# A helical minibinder against a Xanthobacter DUF4926 protein

The target was a DUF4926 domain-containing protein from Xanthobacter. Its binding site spanned several strands, the loops beside them and a neighbouring helix.

Target sequence: MTQFSHPLPRNARFVSRIAVQDSGDYNERGAPAGQIGIIDSVIGRADTVQYSVVFWPSGIANYWEPHELDEAAEPLLPGDPRAPNPVLFDAVNQINNWFVSDFVDEGDDLLCVPVEEAAAAAVALRGVLDAGQVCPVLDRDELAAAVEILTRAIAAAGSGREIELSFEAADQLAAGVGLADRLGGTDTVPEREPLLSSPSL

Starting binder, 83 residues in three helices: DKRREERIIERNKKKVEKLMKSYDEEVENLEKYSKEEQIKILQKLLNIIHNMIEYLPLSEEDKELLEDALDEALKLLAEVKRR

Co-folded model of the target and the binder:
């Protein structure tokens, strides 16, 4: 069966048959067809219901109506290892939120995250590493580096309420969890932008 | 504890206020951009609003405000896609 049975649950997986349009601060380009889409949630009210979708390996978030999935996507079999497992997926979404929600202070060279959120992410990612459940699109050594960045930042925060990450550390964290654009094979890591950057005119 | 959460909610109120000011400005000026740019702007706003609702401790007032903005942005996105 090649059709979807709506509503799809969280973590349902599909392949996009079309290119994915960029919608994030950390990816200046879209991504080619073949991205693995993962349903994050069903959002909106009764007359506006859409799926929140995160694509891999790009990390791009999109908002698709059910009919867009029917027209442009293909379901993946359960357990396909190309997409992250639920524990990894939830941790990556939380980390993505840090990059999206902290743009107000982006004039500084630091990313600030509540210690509790950093600790939860570190535990989840360490669990994935220890269990050998790193999905194929992530580099195990880069994910381990991301966990070490969080661990050191948590230790450095001491009794403080937030960890602090330099842009360089934040970029390495993003790369390790698949939020950096790797599809072009370039030396460019997406720059963090202000929360609401002005589009080009 | 409950007092810590209340302080975080109050701090996040400032984030919501700043976002809504920027949201209103972006939506007001949306027509100045091409279809492709409008979609990119709306998806960026949706990503920010949705992540704040999903992951930040917020007052009920701020949640409702963001839910209203989310609904408006979803409708605008659907309209722009159909042009």
């Amino acid at each position: 069966m090649t059709q979807f049975s709506h509503p799809l649950p969280r973590n349902a997986r599909f392949v996009s048959r079309i290119a994915v349009q960029d919608s994030g601060d950390y990816n200046e380009r879209g991504a080619p067809a073949g991205q693995i889409g993962i349903i994050d949630s069903v959002i909106g009210r009764a007359d506006t219901v859409q799926y929140s979708v995160v694509f891999w390996p790009s990390g791009i978030a999109n908002y698709w109506e059910p009919h867009e999935l029917d027209e442009a996507a293909e379901p993946l079999l359960p357990g396909d290892p190309r997409a992250p497992n639920p524990v990894l997926f939830d941790a990556v979404n939380q980390i993505n939120n840090w990059f999206v929600s902290d743009f107000v202070d982006e004039g500084d060279d630091l990313l600030c995250v509540p210690v509790e959120e950093a600790a939860a992410a570190a535990v989840a990612l360490r669990g994935v590493l220890d269990a050998g459940q790193v999905c194929p699109v992530l580099d195990r050594d880069e994910l381990a580096a991301a966990v070490e960045i969080l661990t050191r930042a948590i230790a450095a925060a001491g009794s403080g309420r937030e960890i602090e990450l330099s842009f360089e550390a934040a970029d390495q964290l993003a790369a390790g969890v698949g939020l950096a654009d790797r599809l072009g094979g370039t030396d460019t890591v997406p720059e963090r932008e202000p929360l609401l950057s002005s589009p080009s005119l | 504890d409950k007092r810590r959460e209340e302080r975080i909610i109050e701090r996040n109120k400032k984030k919501v206020e700043k976002l809504m000011k920027s949201y209103d400005e972006e939506v007001e000026n949306l027509e100045k951009y091409s279809k492709e740019e409008q979609i990119k702007i709306l998806q960026k706003l949706l990503n920010i609003i949705h992540n704040m609702i999903e992951y930040l401790p917020l007052s009920e007032e701020d949640k409702e405000l963001l839910e209203d903005a989310l609904d408006e942005a979803l409708k605008l996105l659907a309209e722009v896609k159909r042009r």

All structures and binding outcomes were predicted by computer, with designs judged by a model's score for the interface, and none was measured.

In the starting design, binder helix 2 lay against target Tyr63, while helix 3 covered target Ile43 and formed salt bridges with target Arg45 and Glu68. Each mutant was compared with its parent, the best design at that point.

## Helices 1 and 2

The first mutant combined p.Lys44Met, p.Leu46Tyr and p.Ile48Gln in helix 2. Binder Lys44 had formed a salt bridge with target Asp25, Leu46 had rested on target Tyr63, and Ile48 had lacked a consistent partner. Computed binding fell sharply. The model could not place the mutant reliably, so no contacts explained the result, although a lost charge pair or crowding by tyrosine was plausible.

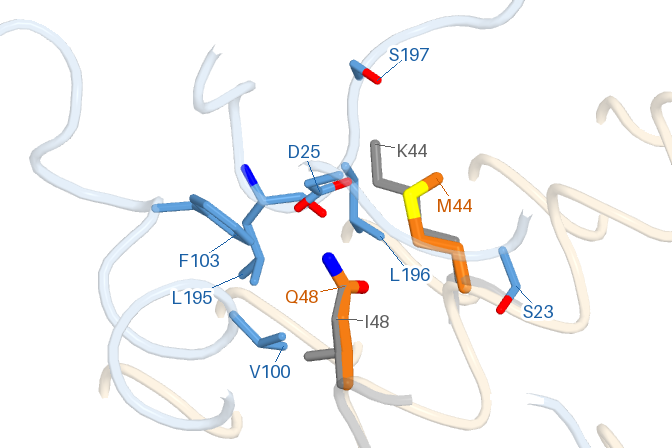
Mutations p.Lys44Met and p.Ile48Gln overlaid on the parent's pose near target Asp25, Val100 and Phe103, with old side chains gray, new ones orange and target residues blue. Only one of the repeated predictions is pictured each time, with dashes for its possible hydrogen bonds; the text counts only contacts that most of the models share.

In helix 1, p.Arg4Glu reversed the charge of a residue that had no stable target contact. The modelled interaction became much stronger, and this mutant became the parent. The pose shifted, and Glu4 lay against target Gly160 and Arg161, hydrogen bonding to the latter's backbone. Binder Glu5 and Lys15 gained salt bridges to target Arg161 and Asp102, respectively, and binder Ile8 met target Glu162. Swapping a positive charge for a negative one probably let the helix approach the target's arginine.

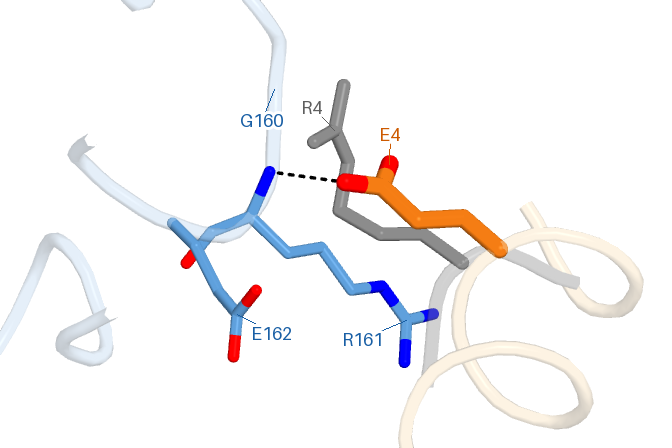
Mutation p.Arg4Glu beside target Gly160, Arg161 and Glu162, with the old binder overlaid on the new pose.

## Helix 3 and positions across the bundle

The next mutant carried p.Asn12Asp, p.Glu26Lys and p.Asp71Glu. Neither helix 1 residue had engaged the target consistently, whereas Asp71 in helix 3 had touched target Arg45 and hydrogen bonded to target Thr48, close to the like charge of target Asp47. It was far inferior by the score. In a different pose, Lys26 paired with target Glu193 and Glu71 with target Arg45, while Asp12 remained free. The new salt bridges apparently did not compensate for the rearrangement.

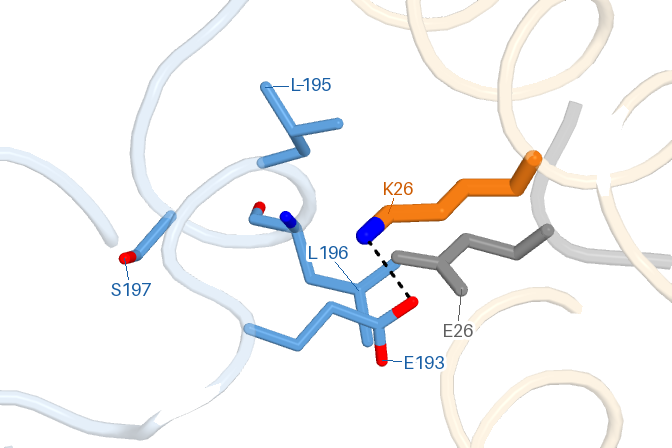
Mutation p.Glu26Lys near target Glu193, Leu195 and Leu196.

Tested alone, p.Asp71Glu lengthened the side chain that had bonded to target Thr48 by one methylene group. Computed binding again dropped steeply. Glu71 formed a salt bridge with target Arg45, but the hydrogen bond disappeared and the pose changed. Because charge was conserved, this position seemed to need the shorter reach of aspartate.

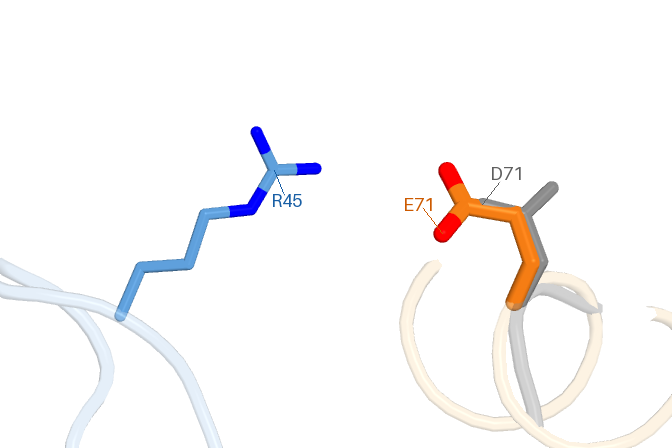
Mutation p.Asp71Glu and target Arg45, with the old binder superimposed on the new pose.

Mutations p.Tyr55Phe, p.Leu56Met and p.Leu77Gly altered helix 2, the following loop and helix 3. Tyr55 had hydrogen bonded to target Asn97, Leu56 had grazed target Ser101, and Leu77 had brushed target Gln50 and Tyr63. By the model, the mutant was much less likely to bind. The pose shifted: Phe55 met target Asn97 without the hydrogen bond, Met56 skimmed target Asp102, and Gly77 had no lasting contact. Glycine may have destabilized helix 3, though its effect could not be separated from the others.

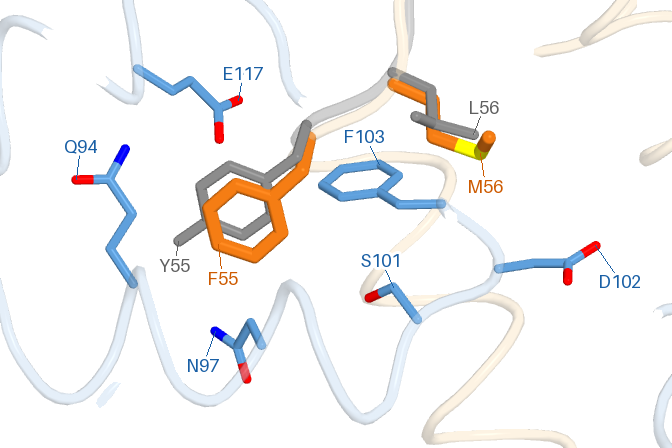
Mutations p.Tyr55Phe and p.Leu56Met near target Asn97, Ser101 and Asp102.

Two lysines were replaced by p.Lys18Asp and p.Lys81Arg. Lys18 in helix 1 had only just reached target Glu106, while Lys81 in helix 3 had bonded to the backbone of target Tyr63 and paired with target Glu68. The modelled interaction weakened greatly, and no dependable pose emerged. Aspartate may have been repelled by the acidic target loop, or arginine's broader tip may have fitted poorly.

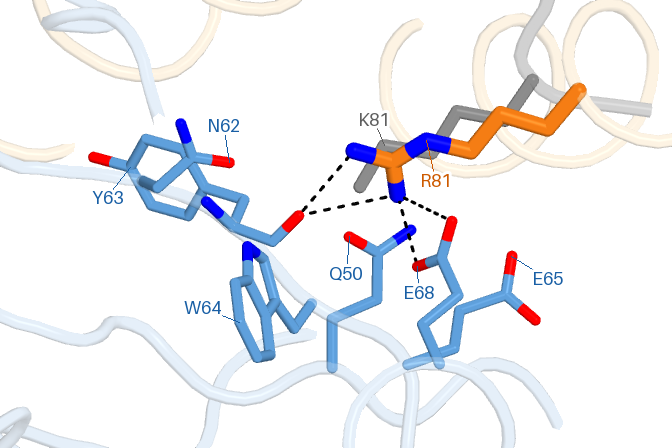
Mutation p.Lys81Arg near target Tyr63, Glu65 and Glu68.

## The central face around target Tyr63 and Asn97

Both p.Gln43Asn and p.Asn51Ala shortened side chains in helix 2. Gln43 had contacted target Ser23, Asn62 and Tyr63, bonding to the tyrosine's backbone, and Asn51 had hydrogen bonded to target Asn97 and touched target Val100. Computed binding went up, and both mutations were carried forward. Asn43 made only light contact, but Ala51 nestled against target Asn97, Val100 and Ser101. Binder Tyr55 and Pro57 also reached target Gln94 and Pro114. The small, helix-favoring alanine possibly allowed a closer approach to the target helix.

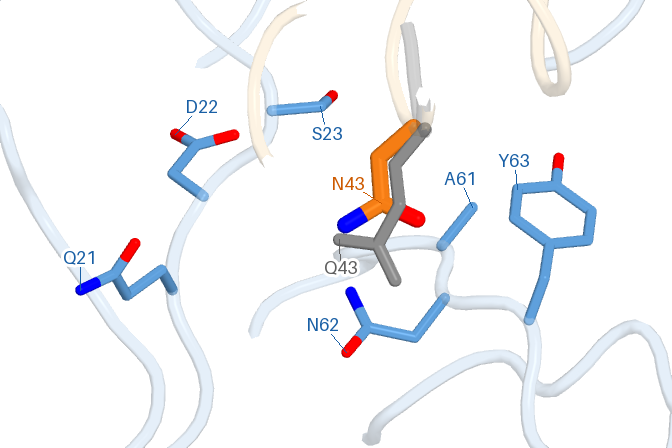
Mutation p.Gln43Asn near target Ser23, Asn62 and Tyr63.

Next came p.Ile48Ala and p.Lys81Leu. In this parent, binder Ile48 sat against target Val100, and Lys81 retained its bonds to target Tyr63 and Glu68. The score rated the mutant far inferior. Without a reliable pose the cause remained uncertain, but alanine offered less hydrophobic surface and leucine could supply neither of lysine's polar bonds.

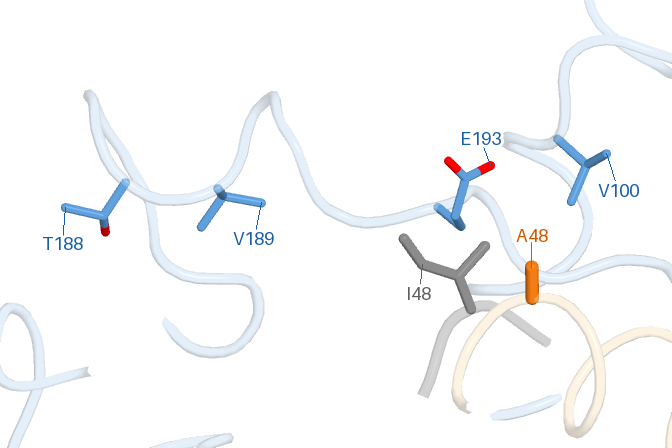
Mutation p.Ile48Ala near target Val100, Val189 and Glu193.

The pair p.Lys44Gln and p.Ala51His changed a lysine that had touched target Ser23 and paired with target Asp25, and the alanine facing the target helix. Binding became much less likely, according to the model. Gln44 lost the salt bridge, His51 hydrogen bonded to target Asn97, and binder Asn47 lost its backbone hydrogen bond to target Tyr63. Either the lost charge or the added bulk could have disturbed the seating of helix 2.

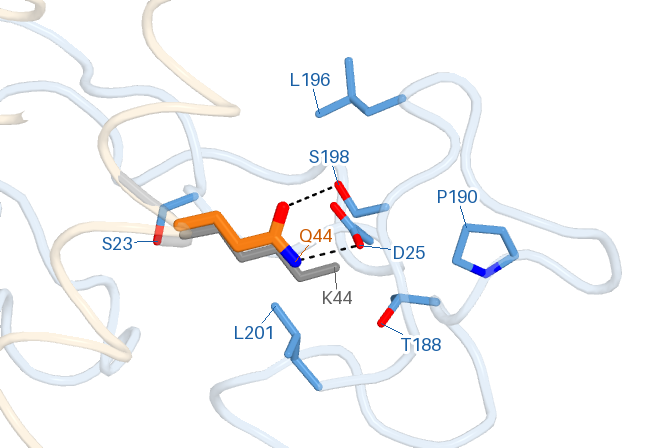
Mutation p.Lys44Gln near target Ser23, Asp25 and Leu196.

Another mutant joined p.Ser22Ile, p.Asn47His and p.Leu56Val. Ser22 in helix 1 had lacked a regular partner, Asn47 had contacted target Ala61, Tyr63 and Val100, and Leu56 had leaned on target Ser101. This design was superior by the score and became the parent. Ile22 met target Leu196, His47 kept the old contacts and added a hydrogen bond to target Asn97, and Val56 largely withdrew. Binder Asn43 also bonded to the backbone of target Tyr63. The hydrophobic contact and histidine's longer reach were plausible contributors, but neither was isolated.

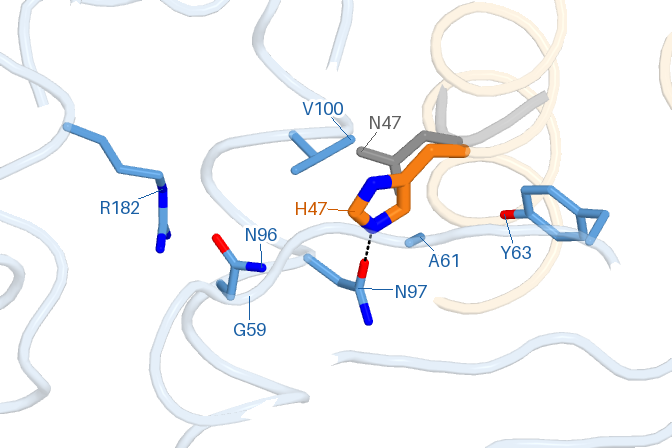
Mutation p.Asn47His among target Ala61, Tyr63, Asn97 and Val100.

Mutations p.Glu26Lys, p.Asn43Gln and p.His47Lys followed. Glu26 had lain against target Leu195, while Asn43 and His47 had made the bonds just described. Computed binding went down. Lys26 only grazed target Leu196 and Ser198, Gln43 kept the bond to the target backbone, and Lys47 kept its packing but made no bond to target Asn97. Losing that bond or the contact with target Leu195 may have accounted for the decline.

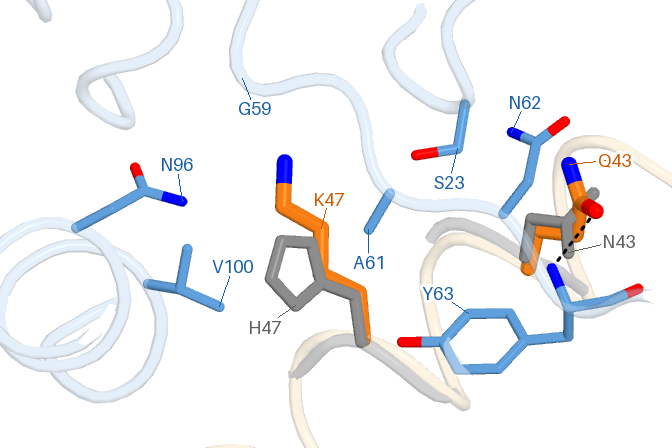
Mutations p.His47Lys and p.Asn43Gln near target Ala61, Asn62, Tyr63 and Val100.

The reversion p.Ala51Asn was combined with p.Asp71Glu. Ala51 had fitted against target Asn97, Val100 and Ser101, and Asp71 had bonded to target Thr48. A much weaker modelled interaction resulted. Asn51 bonded to the backbone of target Asn97 and Glu71 paired with target Arg45, while binder His47 and Glu64 lost their respective bonds to those residues. The new side chains may have competed for existing partners, and since p.Asp71Glu had been damaging alone, the share due to Asn51 was unclear.

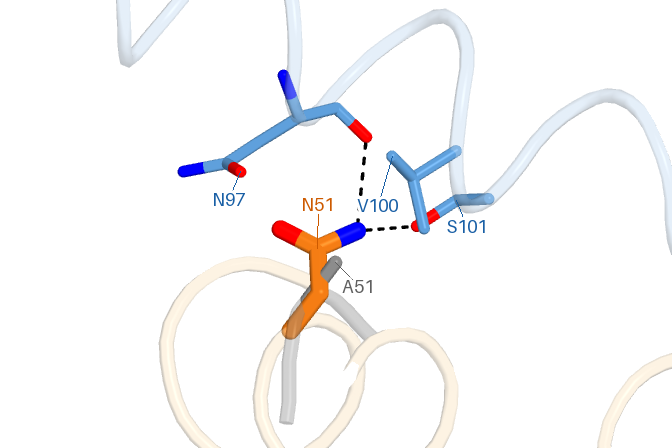
Mutation p.Ala51Asn facing target Asn97, Val100 and Ser101.

On its own, p.Asn43Gln extended the amide that had touched target Asn62 and bonded to the backbone of target Tyr63. Computed binding was essentially unchanged, and the parent was retained. Gln43 preserved both contacts and added packing against the tyrosine. Either amide seemed adequate, suggesting that p.Asn51Ala had driven the gain when the two positions first changed together.

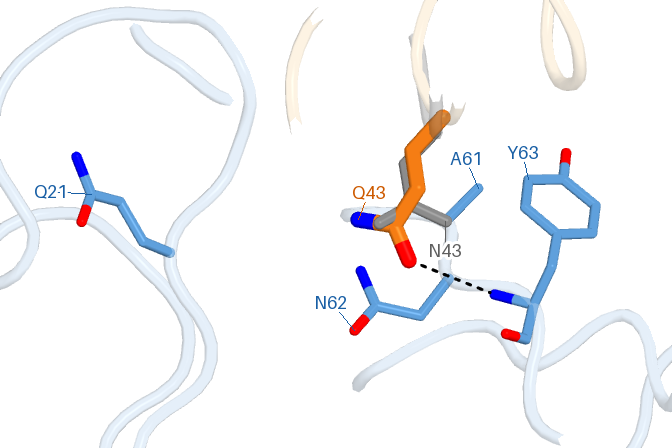
Mutation p.Asn43Gln beside target Asn62 and Tyr63.

## The target's Ile43 patch and C-terminal tail

Mutations p.Lys44His and p.Leu70Phe introduced rings into helices 2 and 3. Lys44 had by then paired with target Asp22 and touched target Leu195, and Leu70 had covered target Ile43. The mutant was about as likely to bind, by the model, and was not adopted. His44 lay against target Ser23 and Gly24, and Phe70 reached target Tyr63 as well as Ile43. Binder His50 traded its packing on target Ile43 for a hydrogen bond to target Tyr63, while binder His47 and Glu64 lost bonds to target Tyr63 and Arg45. Gains and losses appeared to cancel.

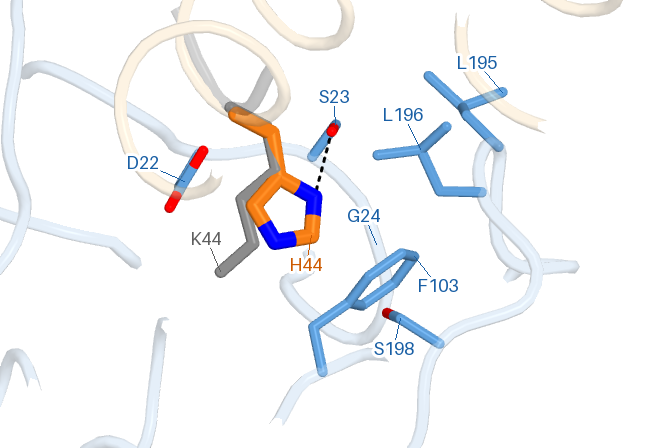
Mutation p.Lys44His near target Asp22, Ser23 and Gly24.

Mutation p.Leu70Phe was also paired with p.Ile41Glu, replacing the leucine on target Ile43 and a helix 2 isoleucine that had rested on target Arg192. The modelled interaction held roughly steady, leaving the parent in place. Glu41 made only glancing contact with target Leu195 and Leu196. Phe70 again reached target Tyr63, with the same exchanges at binder His47, His50 and Glu64, pointing to the larger ring as their likely cause.

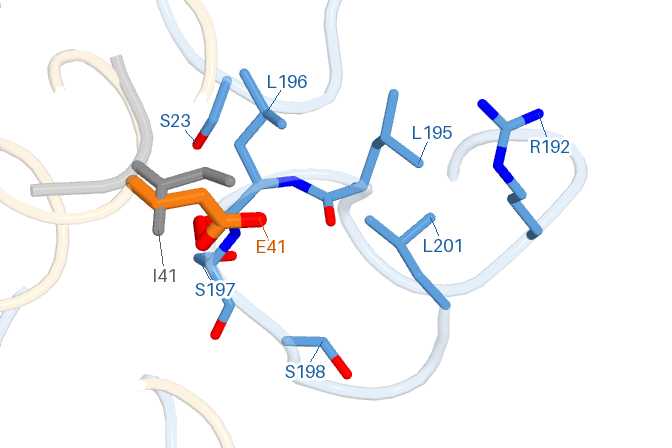
Mutation p.Ile41Glu near target Arg192, Leu195 and Leu196.

## The whole interface

The best design carried p.Arg4Glu, p.Ser22Ile, p.Gln43Asn, p.Asn47His, p.Asn51Ala and p.Leu56Val. It was far superior to the start by the score, and its interface was predicted with confidence.

Final sequence: DKREEERIIERNKKKVEKLMKIYDEEVENLEKYSKEEQIKILNKLLHIIHAMIEYVPLSEEDKELLEDALDEALKLLAEVKRR

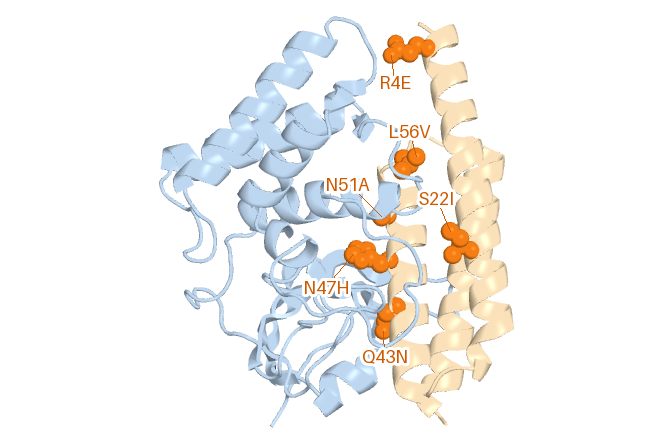
The final complex, with the target pale blue, the binder pale orange and side chains that differ from the start as orange spheres.

The predictions favored a binder that engaged this target with all three helices. In helix 1, the clearest preference was glutamate at position 4, beside target Arg161, accompanied by Glu5 and Lys15 salt bridges and a hydrophobic Ile22. In helix 2, evidence from combined mutations favored a small residue at 51, histidine at 47 to reach target Asn97, and a substantial hydrophobic side chain at 48 against target Val100. In helix 3, the model preferred aspartate at 71 to bond with target Thr48, and the best design kept Lys81 against target Tyr63 and Glu68.

Either amide was tolerated at binder position 43, as was Phe70 together with His44 or Glu41. The clearest change to avoid was glutamate at 71. Larger residues at 51, glycine at 77 and replacements of Ile48 or Lys81 were also suspect, though tested only in combination. Overall, the predictions favored adding contacts while preserving the existing hydrogen bonds to target Thr48 and Tyr63, and a new salt bridge alone was no assurance of higher computed binding.